Interviewer: What surface of the target does the binder cover?

Designer: The target is a DUF4136 domain-containing protein from Chitinophaga, possibly a single domain of it. The site is mostly β-strands and their neighboring loops, with a mix of aromatic, aliphatic and charged side chains. Every structure and binding effect here is inferred by computation, not observed.

Interviewer: The target sequence is: MIASSNAFSYIRPDSKGKPYTFNVNFTSKPQSYEISPTEPIDIISVTVLEIDKESGFQEIYNYYIREWNGELLIGVIKKQQFNPIKSEPLDELKDMVLARYEDMVREKRK

The starting binder, a nanobody, is: QVQLQESGGGLVEAGGSLRLSCLGSGLTISGYSMGWFRQAPGKEREFVASISRNGDLTNYADSVKGRFTISRDNAKNTVYLQMSSLKPEDTAVYYCAGRLSRYQIVWGQGTQVTVSS

The predicted pose of the binder on its target:
Amino acid sequence: MIASSNAFSYIRPDSKGKPYTFNVNFTSKPQSYEISPTEPIDIISVTVLEIDKESGFQEIYNYYIREWNGELLIGVIKKQQFNPIKSEPLDELKDMVLARYEDMVREKRK
Amino acid sequence: QVQLQESGGGLVEAGGSLRLSCLGSGLTISGYSMGWFRQAPGKEREFVASISRNGDLTNYADSVKGRFTISRDNAKNTVYLQMSSLKPEDTAVYYCAGRLSRYQIVWGQGTQVTVSS
Repeated sequence: MIASSNAFSYIRPDSKGKPYTFNVNFTSKPQSYEISPTEPIDIISVTVLEIDKESGFQEIYNYYIREWNGELLIGVIKKQQFNPIKSEPLDELKDMVLARYEDMVREKRK
Repeated sequence: QVQLQESGGGLVEAGGSLRLSCLGSGLTISGYSMGWFRQAPGKEREFVASISRNGDLTNYADSVKGRFTISRDNAKNTVYLQMSSLKPEDTAVYYCAGRLSRYQIVWGQGTQVTVSS
């Protein structure tokens, strides 16, 4: 049973093996976003709450997933421009979001 | 060299208020999550509050929720802790902290807060 939820948590060790908790919320289907008035793009908005329970620090990150030339990219939107970010944690996050999105679409077809 | 400098501590009666300040004298704080911790005599340092780099997410220990408010003014390179409804149990040295990375937290020197009954 794949959850239909657009929210999930995962744990990732840092380079010293310390676990960090990430609470993720994303839009349950692509939404149109106007980078310019004449060329909107479809995006999945991803909000990540990073929690370090040991220290008590938390941080929030806002990311976007879009398609570009047949490739799926994760990045930020700054000054109305999509800026892709290459990073192992973000690539993993992208894959997790998209897998759940595919499961939600599959479940809806049944 | 001192990177974070706390001020505003002192003696206050129970039920009173204080505002602590933390100046980033050797650190530009706008890129980092900031926080306050405290340590009472004979106890381990404990988390009090934290604030994300843009100020849009705050976190509080259960013991201070509703009484303490963390805030930041990145233009002044300063983090604040507004303390209200103070209790004798809040007596401690209060430390400002900056999370420079997942491995590195920079600490201030601390400021004493004493709450009399």

Numbering runs sequentially along each chain. What do the binder mutations Ser50→Ala/Leu57→Phe do in CDR2?

Designer: The variant scores below the starting design, our first reference. Both changes increase hydrophobicity, but neither design has a reliable pose, so contacts cannot explain the difference.

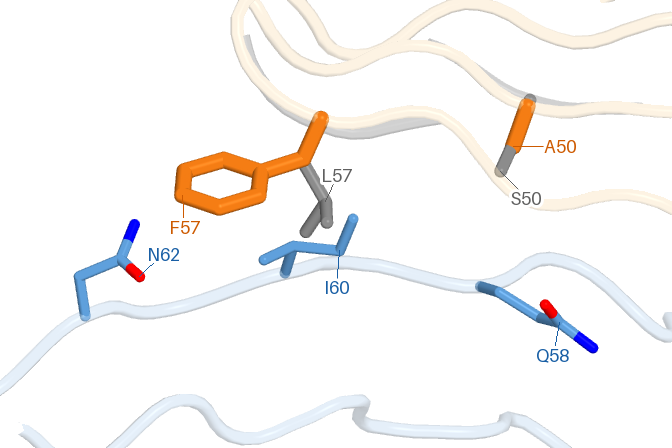
Ser50→Ala/Leu57→Phe near target Gln58, Ile60 and Asn62, with old side chains gray, new ones orange and target residues blue. Throughout, dashed lines are the polar contacts of just the one model drawn; a bond that most other predictions lack is treated as absent in the text.

Interviewer: What about Leu57→Thr in CDR2 with Ala97→Tyr/Tyr103→Asn in CDR3?

Designer: That is predicted to be deleterious. Two positions become smaller and polar while another gains a ring, and the binder's placement stays uncertain.

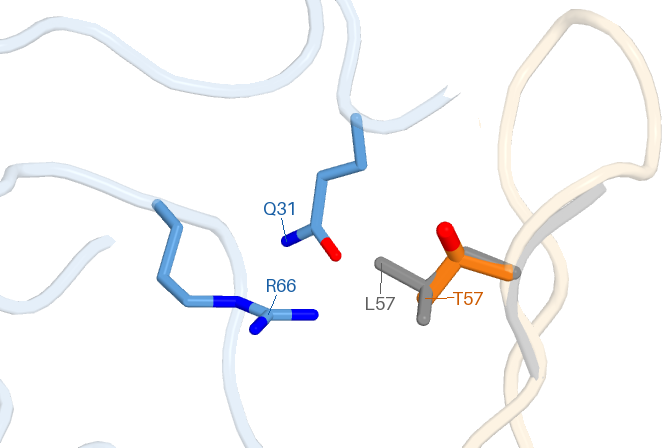
Leu57→Thr with target Gln31 and Arg66.

Interviewer: And Gly35→Val in CDR1 with Arg53→Leu in CDR2?

Designer: It scores below the reference. Adding a branched side chain and removing a positive charge yields no dependable pose to interpret.

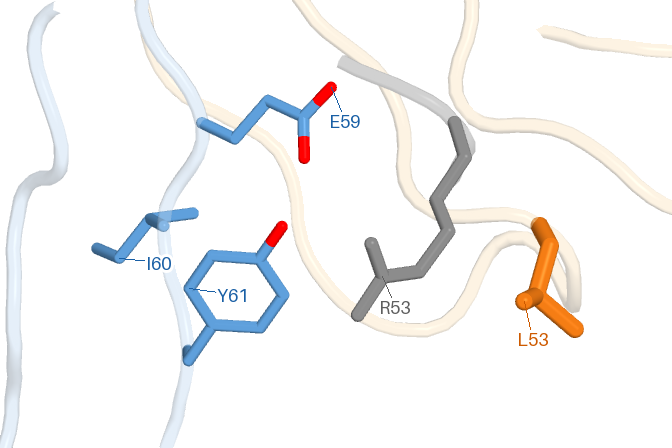
Arg53→Leu with target Glu59, Ile60 and Tyr61.

Interviewer: How does Ser33→Leu/Ala97→Asn/Arg99→Phe fare, across CDR1 and CDR3?

Designer: The prediction is deleterious. Hydrophobic groups replace a hydroxyl and a charge, and an amide is added, but the binding mode remains unresolved.

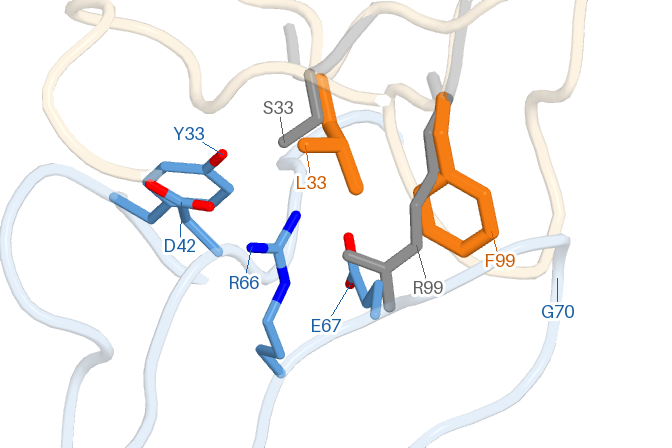
Ser33→Leu/Arg99→Phe with target Tyr33, Asp42, Arg66 and Glu67.

Interviewer: What of Leu57→Ile/Ala97→Glu/Tyr103→Trp?

Designer: This scores below the starting design, which remains the reference. With a new acid and a larger ring in CDR3, there are still no trustworthy contacts.

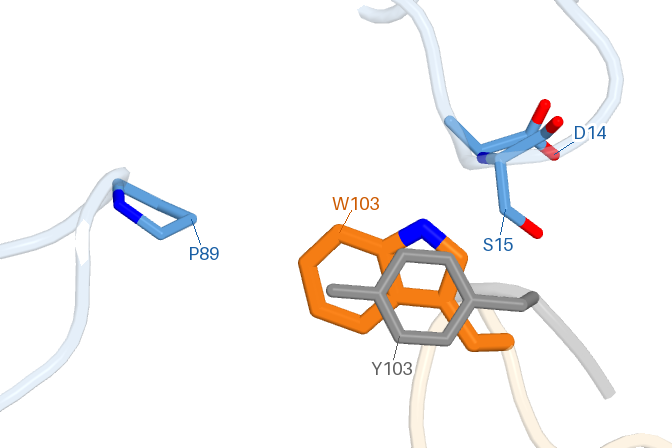
Tyr103→Trp with target Asp14, Ser15 and Pro89.

Interviewer: And Leu57→Asp/Tyr103→Gly?

Designer: It is predicted to be beneficial and becomes the reference. A credible pose appears, in which binder Asp57 hydrogen-bonds to target Asn62, and the backbone of binder Gly103 to target Tyr20. Aspartate can accept a bond that leucine cannot, and glycine may let CDR3 approach more closely. They arrive together, so neither gets sole credit.

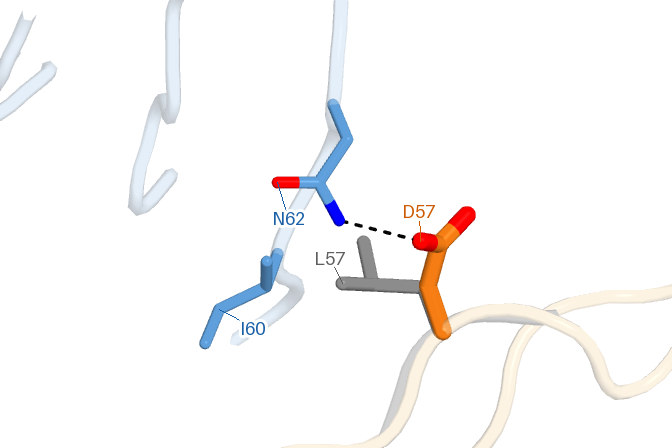
Leu57→Asp with target Ile60 and Asn62.

Interviewer: From there, what does Ser50→Ile/Asn59→Ser/Arg99→Lys do?

Designer: It scores far below the reference, and the pose is no longer reliable. In the reference, binder Ser50 rests against target Phe57 and hydrogen-bonds to the target's Gln58 backbone, while binder Asn59 contacts target Ile60. Binder Arg99 lies against the same Phe57 and forms salt bridges with target Glu50 and Glu59. Isoleucine has no hydroxyl, and lysine keeps the charge without arginine's broad, flat group. Either could matter.

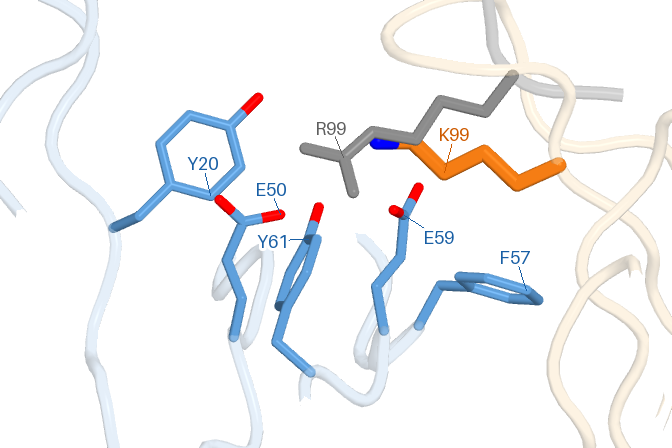
Arg99→Lys with target Glu50, Phe57 and Glu59.

Interviewer: What happens with Gly35→Leu/Arg102→Tyr?

Designer: The pair is predicted to be strongly deleterious, leaving no clear pose. Binder Arg102, in CDR3, normally leans on target Tyr20 and pairs with target Glu50. Tyrosine could offer packing but no salt bridge. Binder Gly35 only grazes target Phe57, and leucine may not fit there.

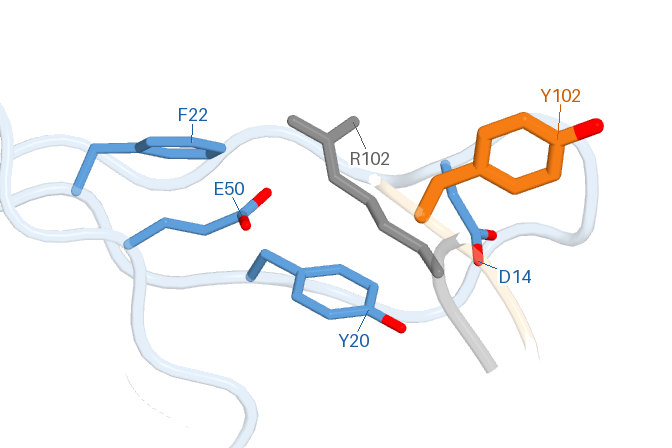
Arg102→Tyr with target Asp14, Tyr20, Phe22 and Glu50.

Interviewer: And Ser33→Asp/Ser50→Thr/Arg102→Ala?

Designer: This falls far below the reference, with uncertain placement. Binder Ser33 contacts target Phe57 and hydrogen-bonds to target Glu59, which would probably repel an aspartate. Alanine gives up the Arg102 salt bridge, and threonine adds bulk at the binder's Ser50 contact. Their effects cannot be separated.

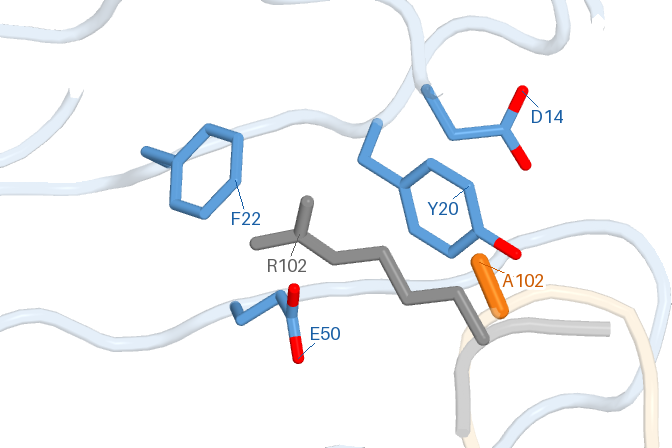
Arg102→Ala with target Asp14, Tyr20, Phe22 and Glu50.

Interviewer: How about Met34→Leu/Arg99→Val?

Designer: A strongly deleterious effect is predicted, and the pose dissolves. Binder Met34, in CDR1, has only a marginal contact with target Phe57. I suspect the loss of binder Arg99 more, since valine cannot pair with the target's Glu50 or Glu59.

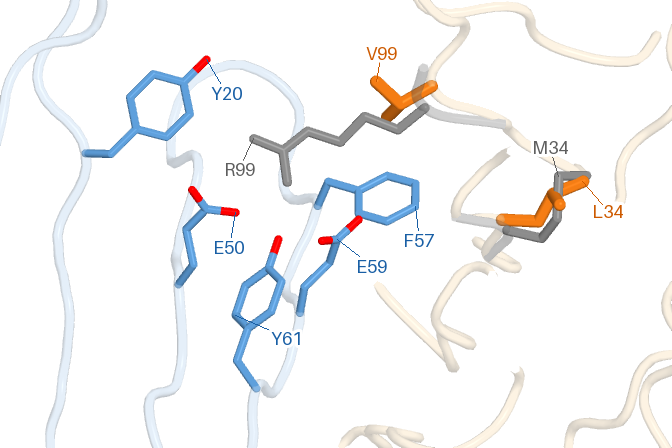
Met34→Leu/Arg99→Val with target Glu50, Phe57 and Glu59.

Interviewer: What does Ser33→Trp/Asp57→Gln/Arg102→Trp give?

Designer: It scores below the reference and lacks a convincing pose. Bulky rings replace binder Ser33 and Arg102, both partners of target glutamates. Glutamine can still hydrogen-bond, but may be too long to reproduce binder Asp57's link to target Asn62.

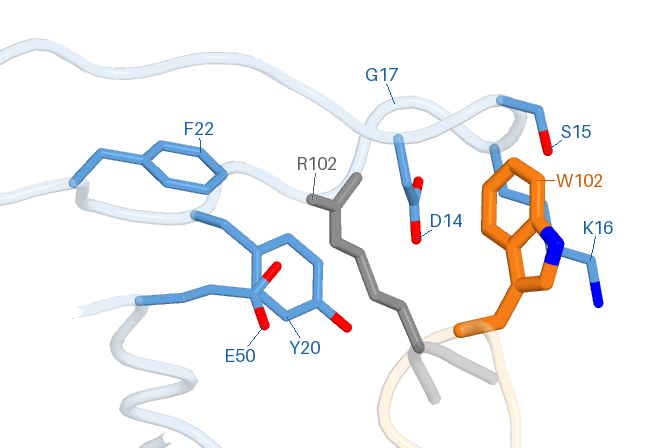
Ser33→Trp/Asp57→Gln/Arg102→Trp, viewed at binder position 102 with target Tyr20, Phe22 and Glu50.

Interviewer: And Asp57→His/Arg102→Leu?

Designer: That is predicted to be highly deleterious, again without a settled pose. Histidine alters the partner of target Asn62, and leucine offers target Glu50 no charge. Small, aliphatic and aromatic replacements of binder Arg102 have all accompanied a lost pose. This suggests the arginine matters, though it is never changed alone.

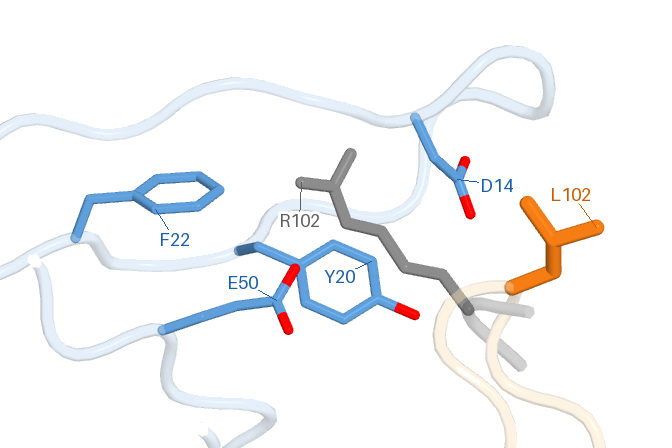
Arg102→Leu with target Asp14, Tyr20, Phe22 and Glu50.

Interviewer: What about Asp57→Phe/Ala97→Leu?

Designer: The variant scores far below the reference and cannot be placed with confidence. Phenylalanine cannot keep the side-chain hydrogen bond to target Asn62. Binder Ala97 just brushes target Phe57, so leucine might crowd that ring.

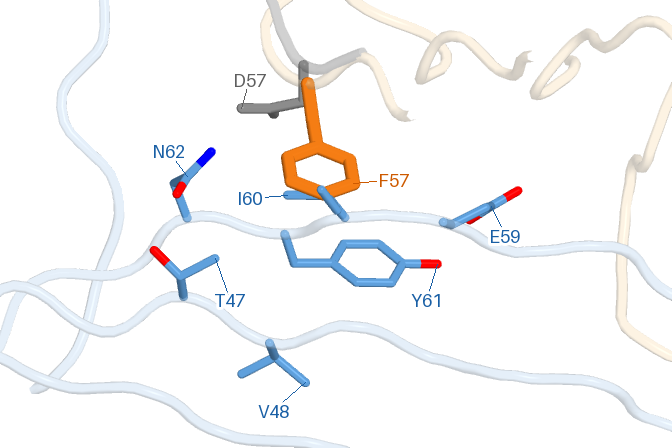
Asp57→Phe with target Ile60, Tyr61 and Asn62.

Interviewer: How does Asn54→Gln/Asn59→Leu/Ile105→Phe compare?

Designer: It is predicted to be strongly beneficial and takes over as the reference. In CDR2, binder Asn59 contacted only target Ile60, whereas leucine lies along target Gln58, Glu59 and Ile60. In CDR3, binder Phe105 keeps isoleucine's contacts with target Ser55 and Phe57 and also reaches target Asp52. Binder position 54 goes from skimming target Lys78 to having no consistent contact.

Elsewhere, binder Ser33 gains a hydrogen bond to target Tyr61, and framework Arg45 gains one to the target's Ser55 backbone. Broader nonpolar coverage of the strands is a plausible explanation, though no mutation is isolated.

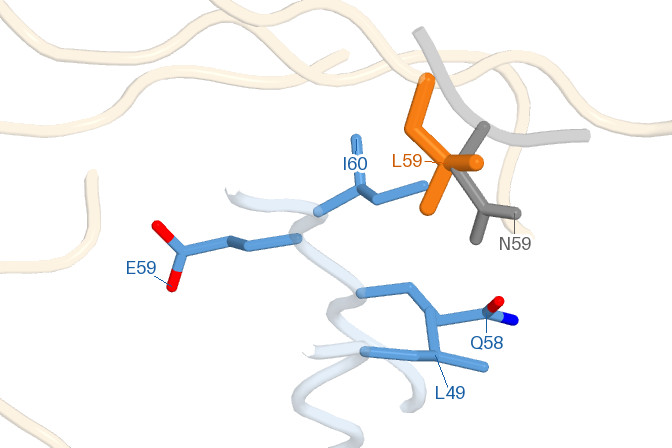
Asn59→Leu with target Leu49, Gln58, Glu59 and Ile60.

Interviewer: What does Gly103→Tyr/Phe105→Tyr do?

Designer: It scores below the reference. Binder Gly103, whose backbone now hydrogen-bonds to target Lys16, trades that bond for a tyrosine against target Asp14. Binder Tyr105 still contacts target Ser55 and Phe57, and hydrogen-bonds to target Asp52 and Ser55.

Binder Leu59 gains contact with target Leu49, and the binder's Arg102 backbone bonds to target Tyr20. However, binder Ser33 loses its bond to target Tyr61, and binder Arg99 and Arg102 lose packing against target Glu59 and Asp14, respectively. The new hydrogen bonds apparently do not compensate for the rearrangement.

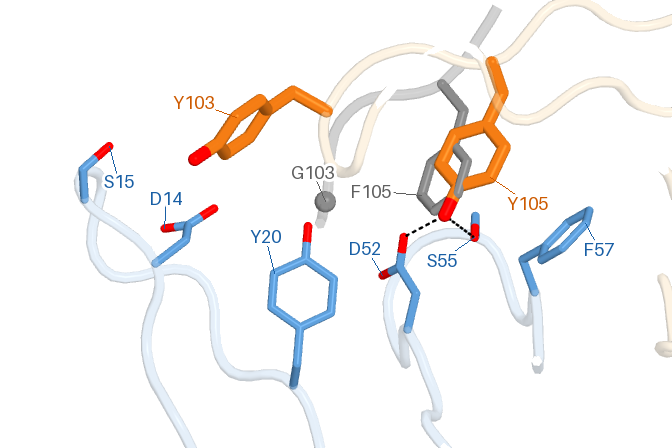
Gly103→Tyr/Phe105→Tyr with target Asp14, Asp52, Ser55 and Phe57.

Interviewer: And Ser33→Lys/Met34→Ser/Thr58→Met?

Designer: The prediction is strongly deleterious, and the contacts do not explain it. Binder Lys33 turns serine's hydrogen bond with target Glu59 into a salt bridge and keeps the bond to target Tyr61. Binder positions 34 and 58 remain marginal against target Phe57 and Ile60. Binder Asp56 even gains packing with target Lys78, and the Gly103 backbone a bond to target Asp52. Position 34 usually faces a nanobody's core, so serine might weaken the fold, but that is conjecture.

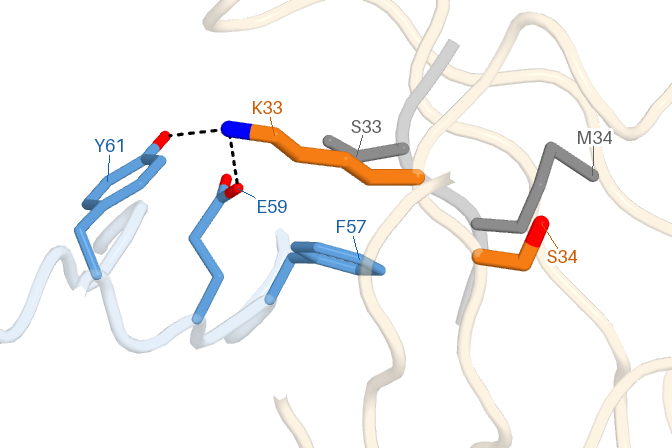
Ser33→Lys/Met34→Ser with target Phe57, Glu59 and Tyr61.

Interviewer: What about Asp56→Glu/Leu59→Trp in CDR2?

Designer: It lands far below the reference, with no dependable pose. Binder Asp56 forms a salt bridge with target Lys78, and glutamate retains the charge at a longer reach. Tryptophan may be too large for the place where binder Leu59 follows target Gln58 through Ile60.

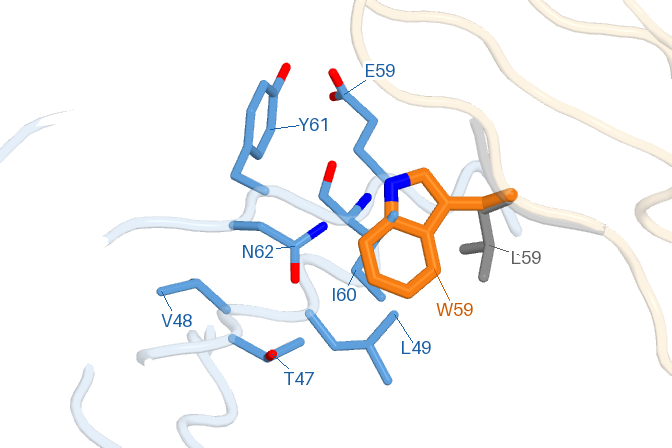
Leu59→Trp with target Leu49, Glu59 and Ile60.

Interviewer: And Ser52→Asn/Arg53→Tyr/Gln104→Glu?

Designer: This is predicted to be beneficial and becomes the reference. Binder Ser52 scarcely reached target Tyr61, but asparagine rests against it and hydrogen-bonds to the target's Ile60 backbone. Binder Arg53 had no stable partner, while tyrosine also meets that Tyr61 ring. Binder position 104, in CDR3, remains at the fringe of target Ser15.

Binder Gln54 joins in against target Tyr61, and binder Ser33 and Phe37 gain contact with target Phe57 and Ser55, respectively. The salt bridge from binder Asp56 to target Lys78 is lost. Enclosing the target's tyrosine probably outweighs that loss, although the mutations share the result.

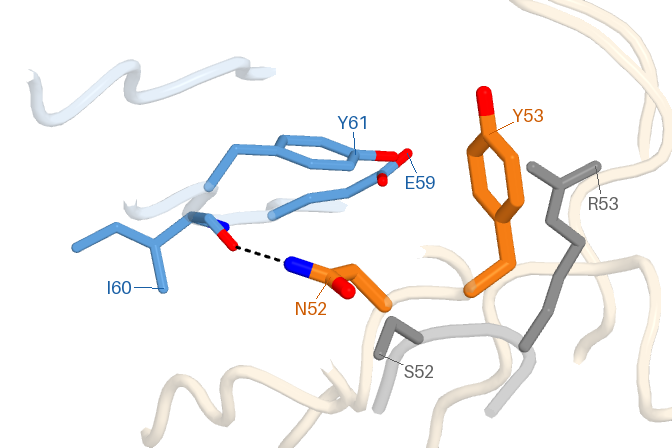
Ser52→Asn/Arg53→Tyr with target Glu59, Ile60 and Tyr61.

Interviewer: Which design is best overall?

Designer: That last variant, which scores far above the start and has a confidently predicted interface. It carries Ser52→Asn/Arg53→Tyr/Asn54→Gln/Leu57→Asp/Asn59→Leu/Tyr103→Gly/Gln104→Glu/Ile105→Phe.

Its sequence is: QVQLQESGGGLVEAGGSLRLSCLGSGLTISGYSMGWFRQAPGKEREFVASINYQGDDTLYADSVKGRFTISRDNAKNTVYLQMSSLKPEDTAVYYCAGRLSRGEFVWGQGTQVTVSS

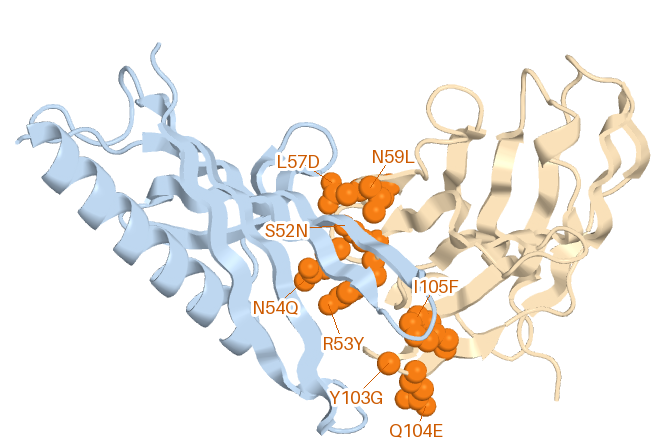
The final complex, with the target pale blue, the binder pale orange and side chains that differ from the start as orange spheres.

Interviewer: So what does this target want from a binder?

Designer: The predictions favor surrounding target Phe57 with aromatic binder residues, namely framework Phe37 and Phe47 and CDR3 Phe105, alongside small ones at Ser33, Ser50 and Ala97. They favor arginine at binder positions 99 and 102, both pairing with target Glu50. Arg99 also engages target Glu59, while Arg102 lies against target Asp14, Tyr20 and Phe22. Glycine at binder position 103 offers its backbone to target Lys16 and Asp52.

In CDR2, they favor a medium-sized hydrophobe, Leu59, along target Gln58 through Ile60, and a short acceptor, Asp57, at target Asn62. Binder Asn52, Tyr53 and Gln54 gather around target Tyr61, with the glutamine also hydrogen-bonding to target Tyr63.

They disfavor replacing either arginine or Asp57, enlarging the small binder residues beside target Phe57, and putting tryptophan at binder position 59, though all of this comes from combined mutations. An added salt bridge or hydrogen bond does not by itself ensure better predicted binding.